Side-chain replacements in a nanobody against a Thermoprotei Mrr domain protein

The target was a restriction endonuclease type IV Mrr domain-containing protein from Thermoprotei.

Target sequence: MVWTWTARKIAKLIRENGVLGKIASLYVASGHAVTLNVKVGEHRVDIVASKDNVKYAIKTHLTSNPVTPKEVEEIANASSKFNAKPTLLIYGSAKIPEETLSKAKELGVKLKRVRKITLTPH

Starting nanobody, numbered sequentially along the chain: QVQLVEYGGGSVQAGGYLRLSCVASGSTSNILVMGWYRQAPGKERELVASIYFGDITNYADSVKGRFTISRDNAKNTVYLQMNSLKPEDTAVYYCAAFVFGDGDYDYWGQGTQVTVSS

Backbone model:
């Protein structure tokens, strides 16, 4: 049963890595290999996901504060250092101001919104 | 404990459609994935479609483009829309769930018959 192996891998990610593990599990469920908390020079990328020889560098926005252009610039810069496609993932309902949208378009950063995931270990 | 009950099986002619539903009850708060397996007489049980939390879906190659899995989170119900049915889709269809908790548990429904005639 192929799903059982994937489901167990996801369960382990969530147990060990909290919210970051929940987010990474969406990528695993989609068929990506993931690595968490990757250091690239002086930058830190929250998730690196790879599938079909394509790499994605993902910075997560976990607070309710508005998403900033600086966060967009940070993931764009980090991703360029190892040829990854940059994503800024908004976990929840934080606002995305027009200046942040404009910066993402300018720098080619994908903005992705994910609803909060309520799965918890007992 | 989780209980799974399938609905919607039946007989149709080739080219027809059916919609299966699977209602989960009991301790359902941490279902990681639900899905559908099928078993034809004399064959091994095979995964047809699955849906993970966050609505990530996967399909067997033999049903891709014809079947659609979906979920109603408020009702703990998963659906399988089966279009363009073929005689080779004839099987008992089982709902299954993987539950994340203190340990990891697999649960199975009793199955529902789908028969597609030429």
């Amino acid at each position: 049963m192929v799903w059982t192996w994937t489901a167990r891998k996801i369960a382990k990610l969530i147990r060990e890595n909290g919210v970051l593990g929940k987010i990474a599990s969406l990528y695993v469920a989609s068929g990506h290999a993931v690595t968490l908390n990757v250091k690239v020079g002086e930058h830190r990328v929250d998730i690196v996901a790879s599938k079909d020889n394509v790499k994605y560098a993902i910075k997560t926005h976990l607070t309710s504060n508005p998403v900033t252009p600086k966060e967009v610039e940070e993931i764009a810069n980090a991703s360029s250092k190892f040829n990854a496609k940059p994503t800024l993932l908004i976990y929840g309902s934080a606002k995305i101001p027009e200046e942040t949208l404009s910066k993402a378009k300018e720098l080619g950063v994908k903005l992705k919104r994910v609803r909060k995931i309520t799965l918890t270990p007992h | 404990q989780v209980q799974l009950v399938e609905y919607g099986g039946g007989s149709v002619q080739a080219g027809g459609y059916l919609r299966l539903s699977c209602v989960a009850s009991g301790s359902t708060s941490n279902i990681l994935v639900m899905g559908w397996y099928r078993q034809a007489p004399g064959k091994e049980r095979e995964l047809v479609a699955s849906i993970y939390f966050g609505d990530i879906t996967n399909y067997a190659d033999s049903v891709k483009g014809r079947f659609t899995i979906s979920r109603d989170n408020a009702k703990n119900t998963v659906y399988l829309q089966m279009n363009s049915l073929k005689p080779e889709d004839t099987a008992v269809y089982y709902c299954a769930a993987f539950v994340f908790g203190d340990g990891d548990y697999d649960y199975w429904g009793q199955g529902t018959q789908v028969t597609v005639s030429s």

All structures and effects on binding were predicted, not measured, and may be mistaken.

Design 1. The nanobody replacements L32Q and A96S were predicted to impair binding severely relative to the starting design, which remained the running best. L32 in CDR1 had rested against target I10, A11 and L119, and A96 in CDR3 against target W3. The variant could not be placed reliably on the target. Both replacements put polar groups into nonpolar contacts, where burial without a hydrogen-bond partner is probably costly.

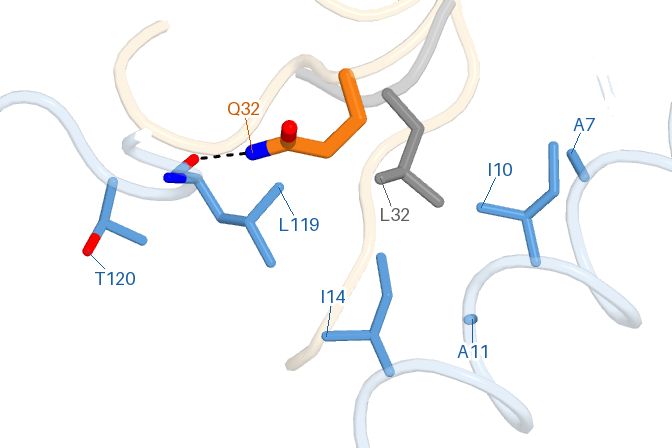
L32Q near target I10, A11 and L119, with the old side chain in gray, the new one in orange and target residues in blue. Each close-up shows one of several predicted models, with close polar atoms joined by dashes; the description keeps to bonds found in a majority of the models.

Design 2. With S50R and G103N, predicted binding was far weaker, and the pair was dropped. The small S50 in CDR2 had lain against target W3, while G103 in CDR3 only grazed target R15. No dependable binding geometry emerged. A long, charged arginine may not fit beside the tryptophan, although the loss of glycine's flexibility could also have mattered.

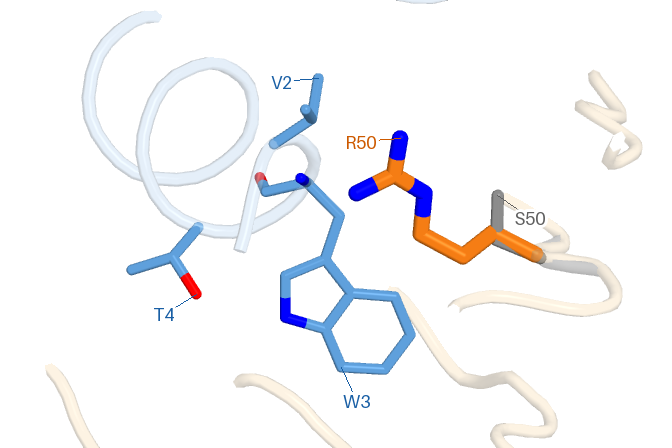
S50R overlaid on the earlier design's pose, with target V2, W3 and T4.

Design 3. N30S and Y52D were predicted to impair binding greatly and were not kept. N30 in CDR1 had touched target L119 and hydrogen-bonded to the backbone of target T120. The ring of Y52 in CDR2 had covered target T6, I10 and A29. The new complex was uncertain, but serine may be too short for that hydrogen bond, and aspartate would bring a charge to a largely nonpolar patch.

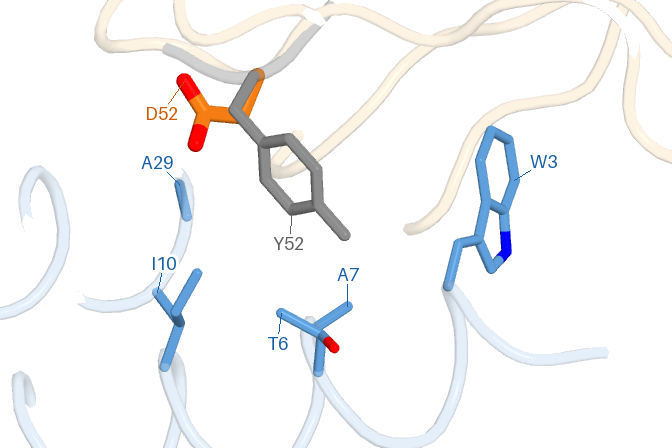
Y52D superposed on the earlier design's pose, with target T6, I10 and A29.

Design 4. Combining F53Y with F98L gave much weaker predicted binding, so the running best stood. F53 in CDR2 had nestled among target I10, I14, S25, L26, I117 and L119, and F98 in CDR3 had lain against target A7 and R8. The variant had no well-defined position. The mostly hydrophobic pocket around F53 may not accommodate a hydroxyl, and leucine at 98 lacks the flat face of a ring.

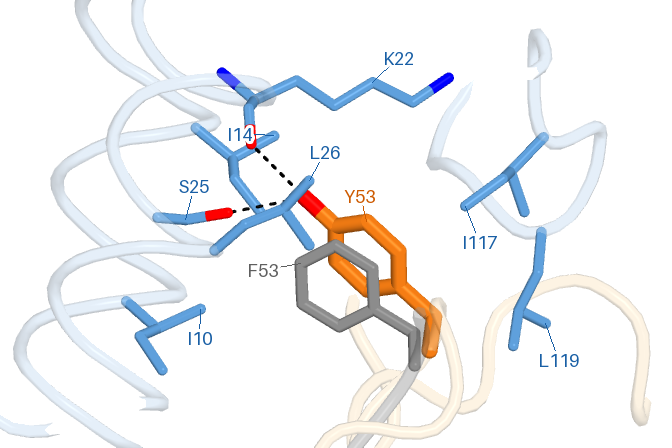
F53Y among target I10, I14, S25, L26, I117 and L119.

Design 5. Predicted binding was also far weaker with F53L and F98Q, which were discarded. No trustworthy complex was obtained. Leucine kept position 53 hydrophobic but would probably fill less of the pocket between target I10, L26 and I117. Glutamine put a flexible polar group where a ring had met target A7 and R8. Either loss could explain the result.

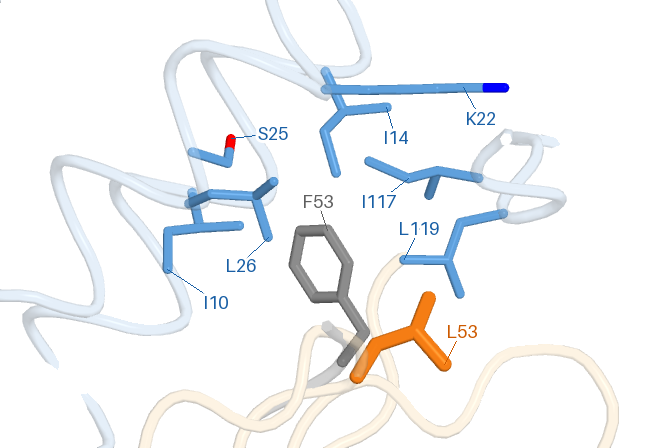
F53L overlaid on the earlier design's pose, with target I10, L26, I117 and L119.

Design 6. The pair F53T and D102H was predicted to impair binding sharply and was set aside. D102 in CDR3 had made only marginal contact with target R15 and H122, whereas F53 had been well enclosed. Although the new arrangement was unresolved, the small, polar threonine seems the likelier cause, since it would leave much of the pocket empty.

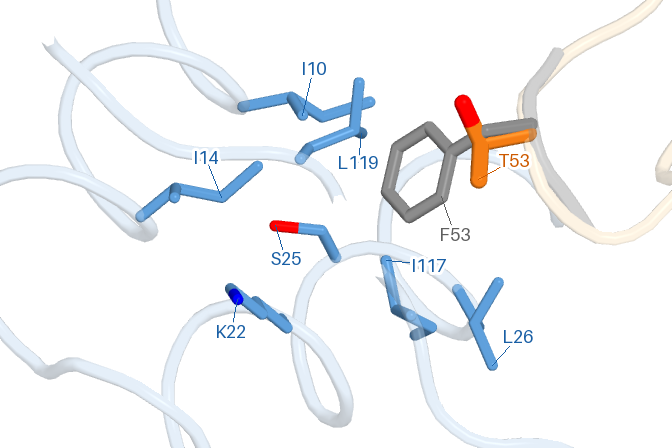
F53T superposed on the earlier design's pose, with target I10, I14, L26 and I117.

Design 7. F53M with A97K made predicted binding much weaker, leaving the starting design as the running best. The model could not settle on a complex. Methionine is hydrophobic but may be a poor substitute for a rigid ring against target I10, L26 and I117. A97, at the base of CDR3, had only brushed target W3, and a long, charged lysine there could have disturbed the loop.

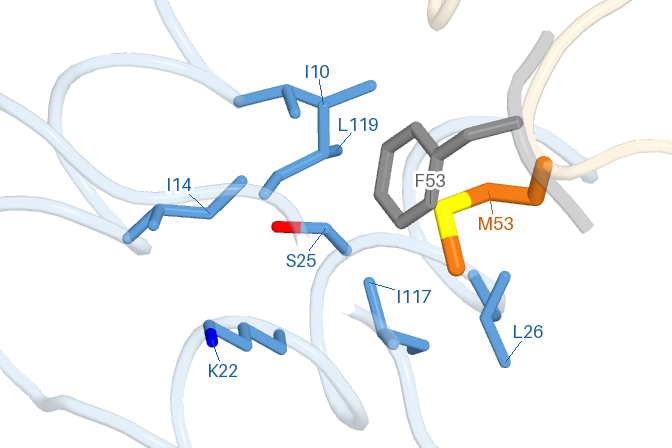
F53M among target I10, I14, L26, I117 and L119.

Design 8. G54L and I56M, both in CDR2, were predicted to impair binding and were rejected. L54 made fuller contact with target L26 than glycine had, and M56 kept the contacts of isoleucine with target A29 and S30. Elsewhere, nanobody N30 lost contact with target L119, and nanobody F53 with target S25. A small shift in the fit may thus have outweighed the local gain.

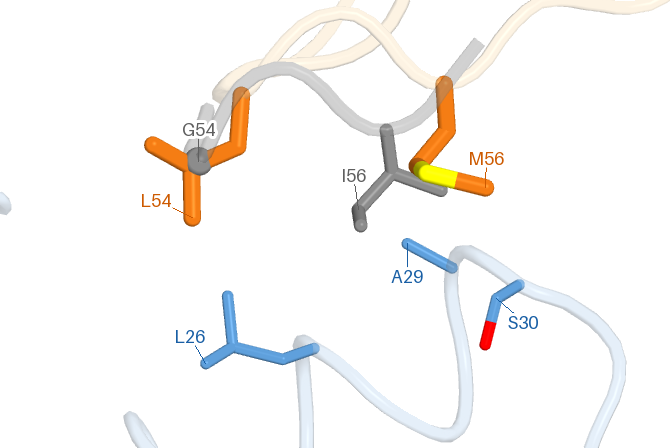
I56M and G54L beside target L26, A29 and S30.

Design 9. With I56D and G103S, predicted binding was far weaker, and neither was retained. I56 had supplied a nonpolar surface against target A29 and S30, and G103 had been at the fringe of target R15. No reliable placement was found. Aspartate probably suited that helix surface poorly, though a side chain at 103 may also have constrained CDR3.

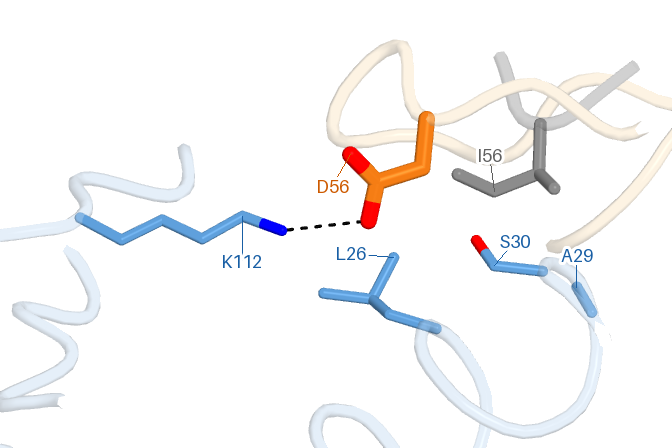
I56D with target L26, A29, S30 and K112.

Design 10. F98L and D104W were predicted to impair binding heavily, and the running best was unchanged. D104 in CDR3 had formed salt bridges with target R8 and R15, which a neutral, bulky tryptophan cannot make. Leucine again removed the ring beside target A7 and R8. The bound geometry was indeterminate, plausibly because both charge pairing and packing along this helix were compromised.

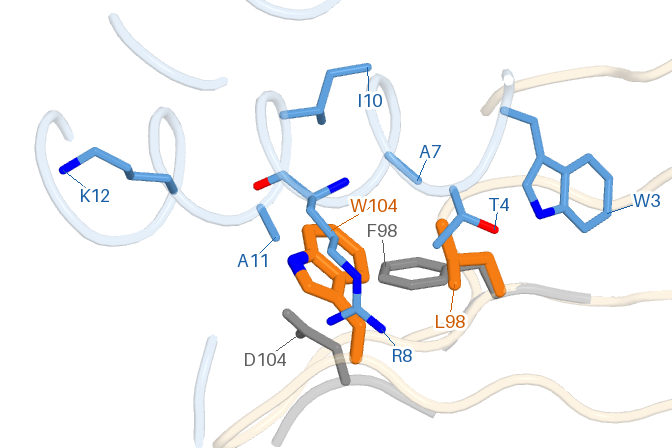
D104W and F98L overlaid on the earlier design's pose, with target A7, R8, A11 and K12.

Design 11. G54Y together with F100L was predicted to improve binding, and this design became the running best. Where glycine had only grazed target L26, Y54 reached target R115. F100 in CDR3 had contacted target A11, I14, R15, T120 and P121, of which L100 kept A11 and P121. Nanobody L32 also lost target A11, and nanobody F53 lost target I10. The new tyrosine contact may have compensated, but the contacts alone do not clearly explain the gain.

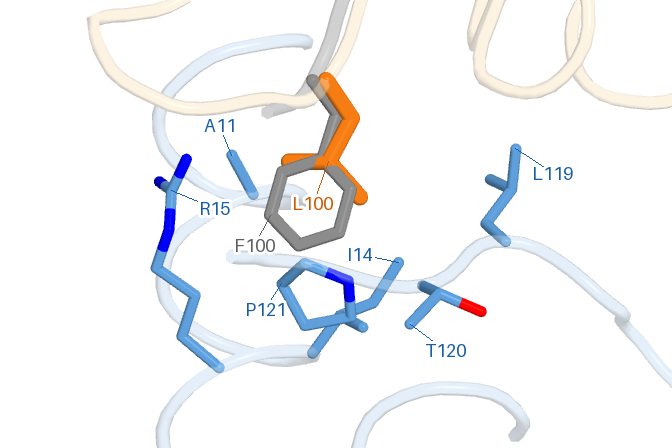
F100L with target A11, I14, R15, T120 and P121.

Design 12. Adding Y52M and D106E to design 11 made predicted binding much weaker, so both were dropped. Y52 had covered target T6, A7, I10 and A29, and D106 in CDR3 had formed a salt bridge with target R8. The variant's position was uncertain. Methionine may not reproduce the broad face of the ring, while glutamate preserved the charge but changed its reach.

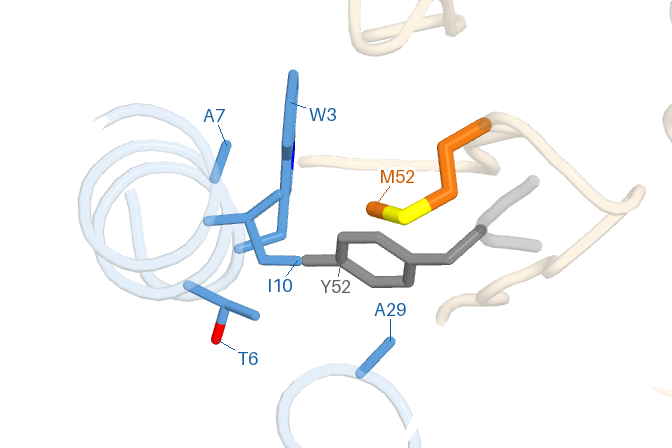
Y52M with target T6, A7, I10 and A29.

Design 13. F53W and F98N were predicted to impair binding markedly, and design 11 remained the running best. In that design, F53 contacted target S25, L26, I117 and L119, and F98 contacted target W3, A7 and R8. No convincing complex formed in the model. Tryptophan may be too large for the pocket, and asparagine too small and polar to replace the ring at 98.

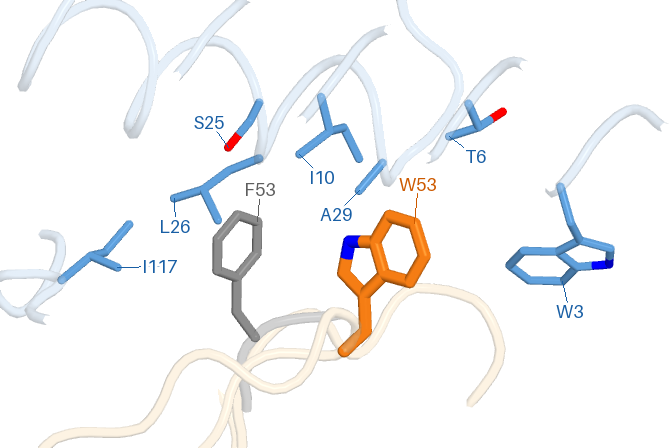
F53W with target I10, S25, L26 and I117.

Design 14. Predicted binding was far weaker with Y54E and D102L, which were not carried forward. Y54 had lain against target R115, and D102 had been at the edge of target H122. The variant could not be positioned with confidence. Glutamate might have been expected to pair with the arginine, so the result hints that ring packing mattered more than charge, though placing leucine at the peripheral position 102 may have contributed.

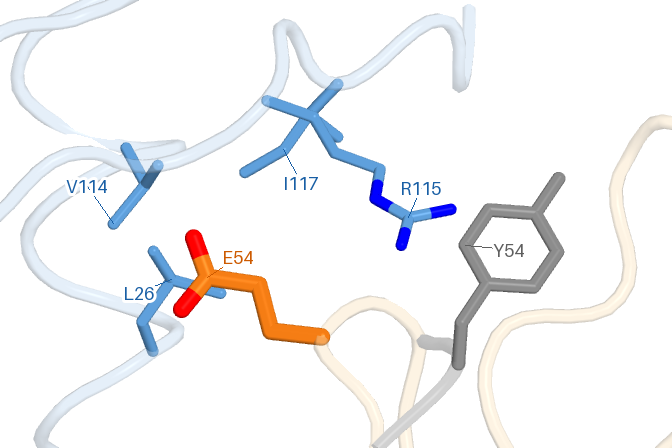
Y54E superposed on the earlier design's pose, with target L26, V114, R115 and I117.

Design 15. The CDR2 replacements Y52F and N58H gave stronger predicted binding and produced a new running best. F52 kept target T6, I10 and A29 and exchanged target A7 for W3. H58 preserved the hydrogen bond that asparagine had made to the backbone of target A29. Nanobody F53 regained target I10, while nanobody L32 moved from target A7 to A11 and Y54 from target R115 to L26. Removing the hydroxyl while keeping the ring may have allowed closer nonpolar packing, but its effect was not separated from that of N58H.

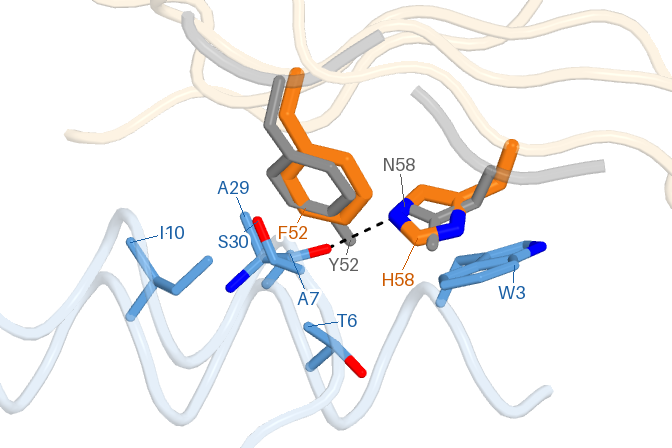
Y52F and N58H with target W3, T6, I10, A29 and S30.

Design 16. F52S with G101V was predicted to impair binding severely, and design 15 was retained. F52 had spanned target W3, T6, I10 and A29, and the backbone of G101 in CDR3 had hydrogen-bonded to target R15. The resulting complex was poorly defined. Serine would leave most of that patch uncovered, and a branched valine could hinder the backbone shape needed to meet the arginine.

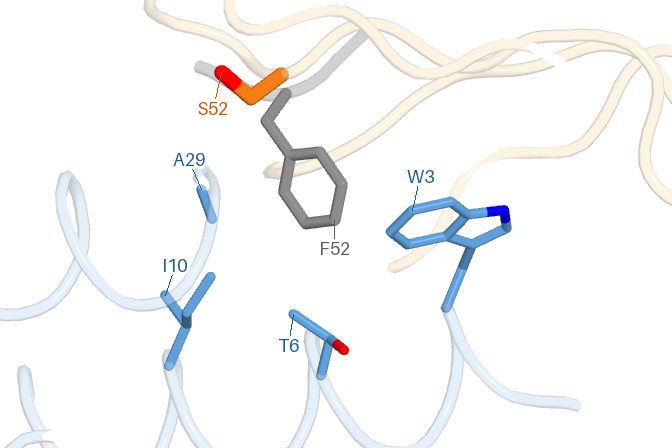
F52S overlaid on the earlier design's pose, with target W3, T6, I10 and A29.

Design 17. With L32I and D106E, predicted binding was stronger, and both entered the running best. I32 kept target I10 and A11 and traded target L119 for A7. E106 gave up the salt bridge to target R8 and only skimmed target T4. Nanobody Y54 regained target R115, while nanobody N30 lost target L119. Isoleucine may fit this helix face better, although neither replacement was tested alone. The tolerance of D106E here suggests that Y52M was the main liability in design 12.

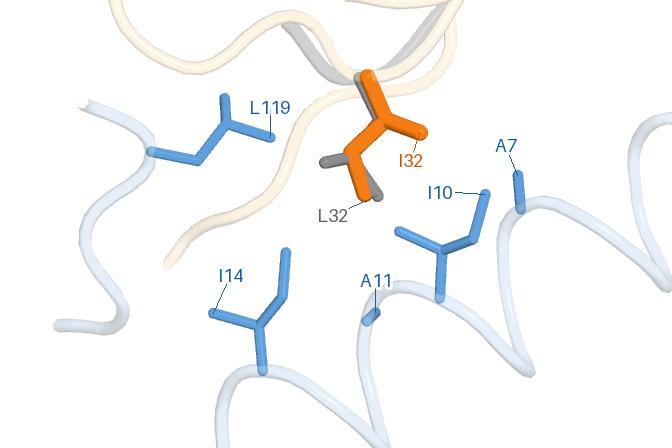
L32I with target A7, I10, A11 and L119.

Design 18. F98Q and L100A were predicted to impair binding greatly relative to design 17 and were discarded. F98 had contacted target W3, A7 and R8, and L100 by then reached target A11, I14, R15, T120 and P121. No dependable pose was obtained. Together the replacements removed much of the hydrophobic surface of CDR3, and alanine is probably too short to bridge the target's helix and C-terminal loop.

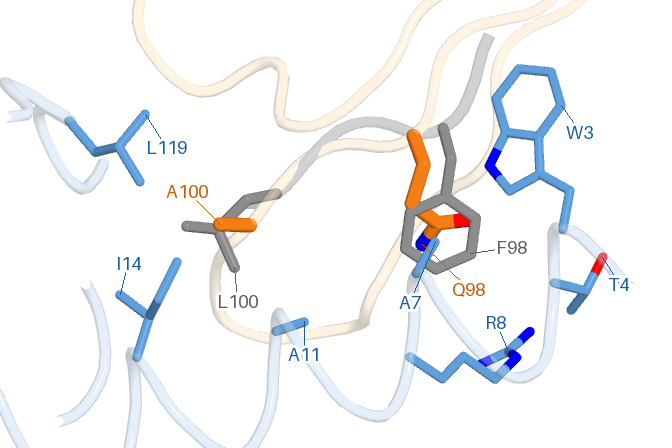
L100A and F98Q with target W3, A7, R8, A11 and I14.

Design 19. F98E with D104S gave far weaker predicted binding, leaving the running best unchanged. The variant's placement was again unreliable. Serine could not maintain the salt bridge from nanobody D104 to target R15. Glutamate at 98 offered a negative charge near target R8, but this apparently did not make up for losing both that bridge and the ring against target W3 and A7.

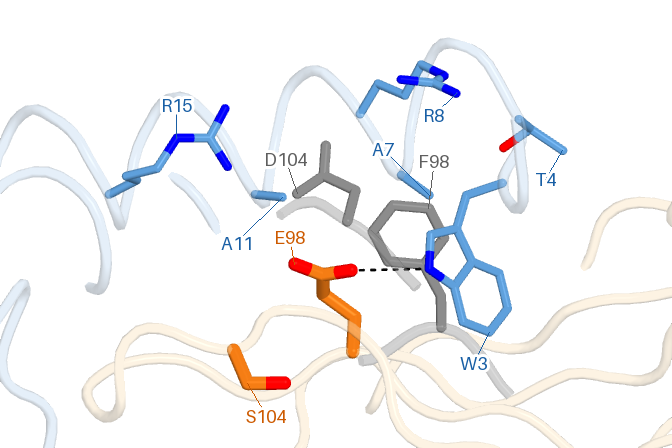
F98E and D104S with target W3, A7, R8, A11 and R15.

Design 17 was the best overall, carrying L32I, Y52F, G54Y, N58H, F100L and D106E. Its predicted binding was much stronger than that of the starting nanobody, and its interface was modelled with confidence.

Final sequence: QVQLVEYGGGSVQAGGYLRLSCVASGSTSNIIVMGWYRQAPGKERELVASIFFYDITHYADSVKGRFTISRDNAKNTVYLQMNSLKPEDTAVYYCAAFVLGDGDYEYWGQGTQVTVSS

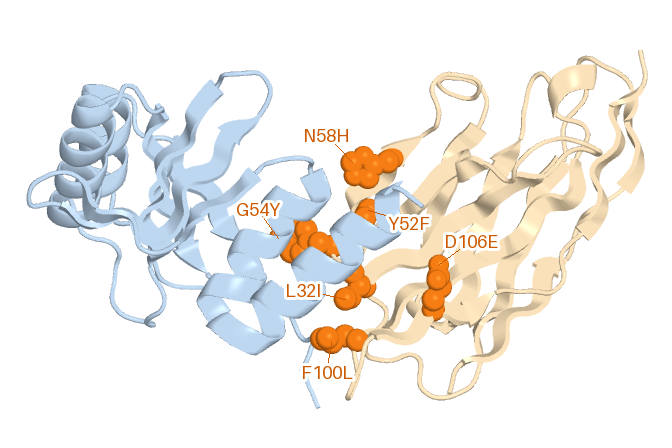
The whole final complex, with the target in pale blue, the nanobody in pale orange and side chains that differ from the start as orange spheres.

The predictions favored a hydrophobic core of closely matched shapes. Nanobody F52 covered target T6, I10 and A29, and F53 filled the pocket formed by target I10, S25, L26, I117 and L119. F98 lay against target W3, A7 and R8. Target W3 was also surrounded by nanobody V33, Y37, L47 and A96, with Y37 adding a hydrogen bond. Branched aliphatic side chains suited nanobody positions 32, 56 and 100, which faced target I10 and A11, L26 and A29, and I14 and P121, respectively.

Around this core, the predictions favored polar groups with defined partners. Nanobody Y54 lay against target L26, V114 and R115 and hydrogen-bonded to the R115 backbone. Nanobody N30 and H58 bonded to the backbones of target T120 and A29, respectively. Target R15 was held by a salt bridge from nanobody D104 and by the backbones of G101 and G103, whereas the salt bridge from position 106 appeared dispensable.

The predictions disfavored any departure from phenylalanine at 53 or 98, loss of the ring at 52 or 54, polar or charged residues at 32 or 56, and alanine at 100. They also argued against crowding target W3, adding side chains at 101 or 103, and removing the negative charge at 104. Because every replacement was tested in a pair, these preferences for individual positions remain inferences.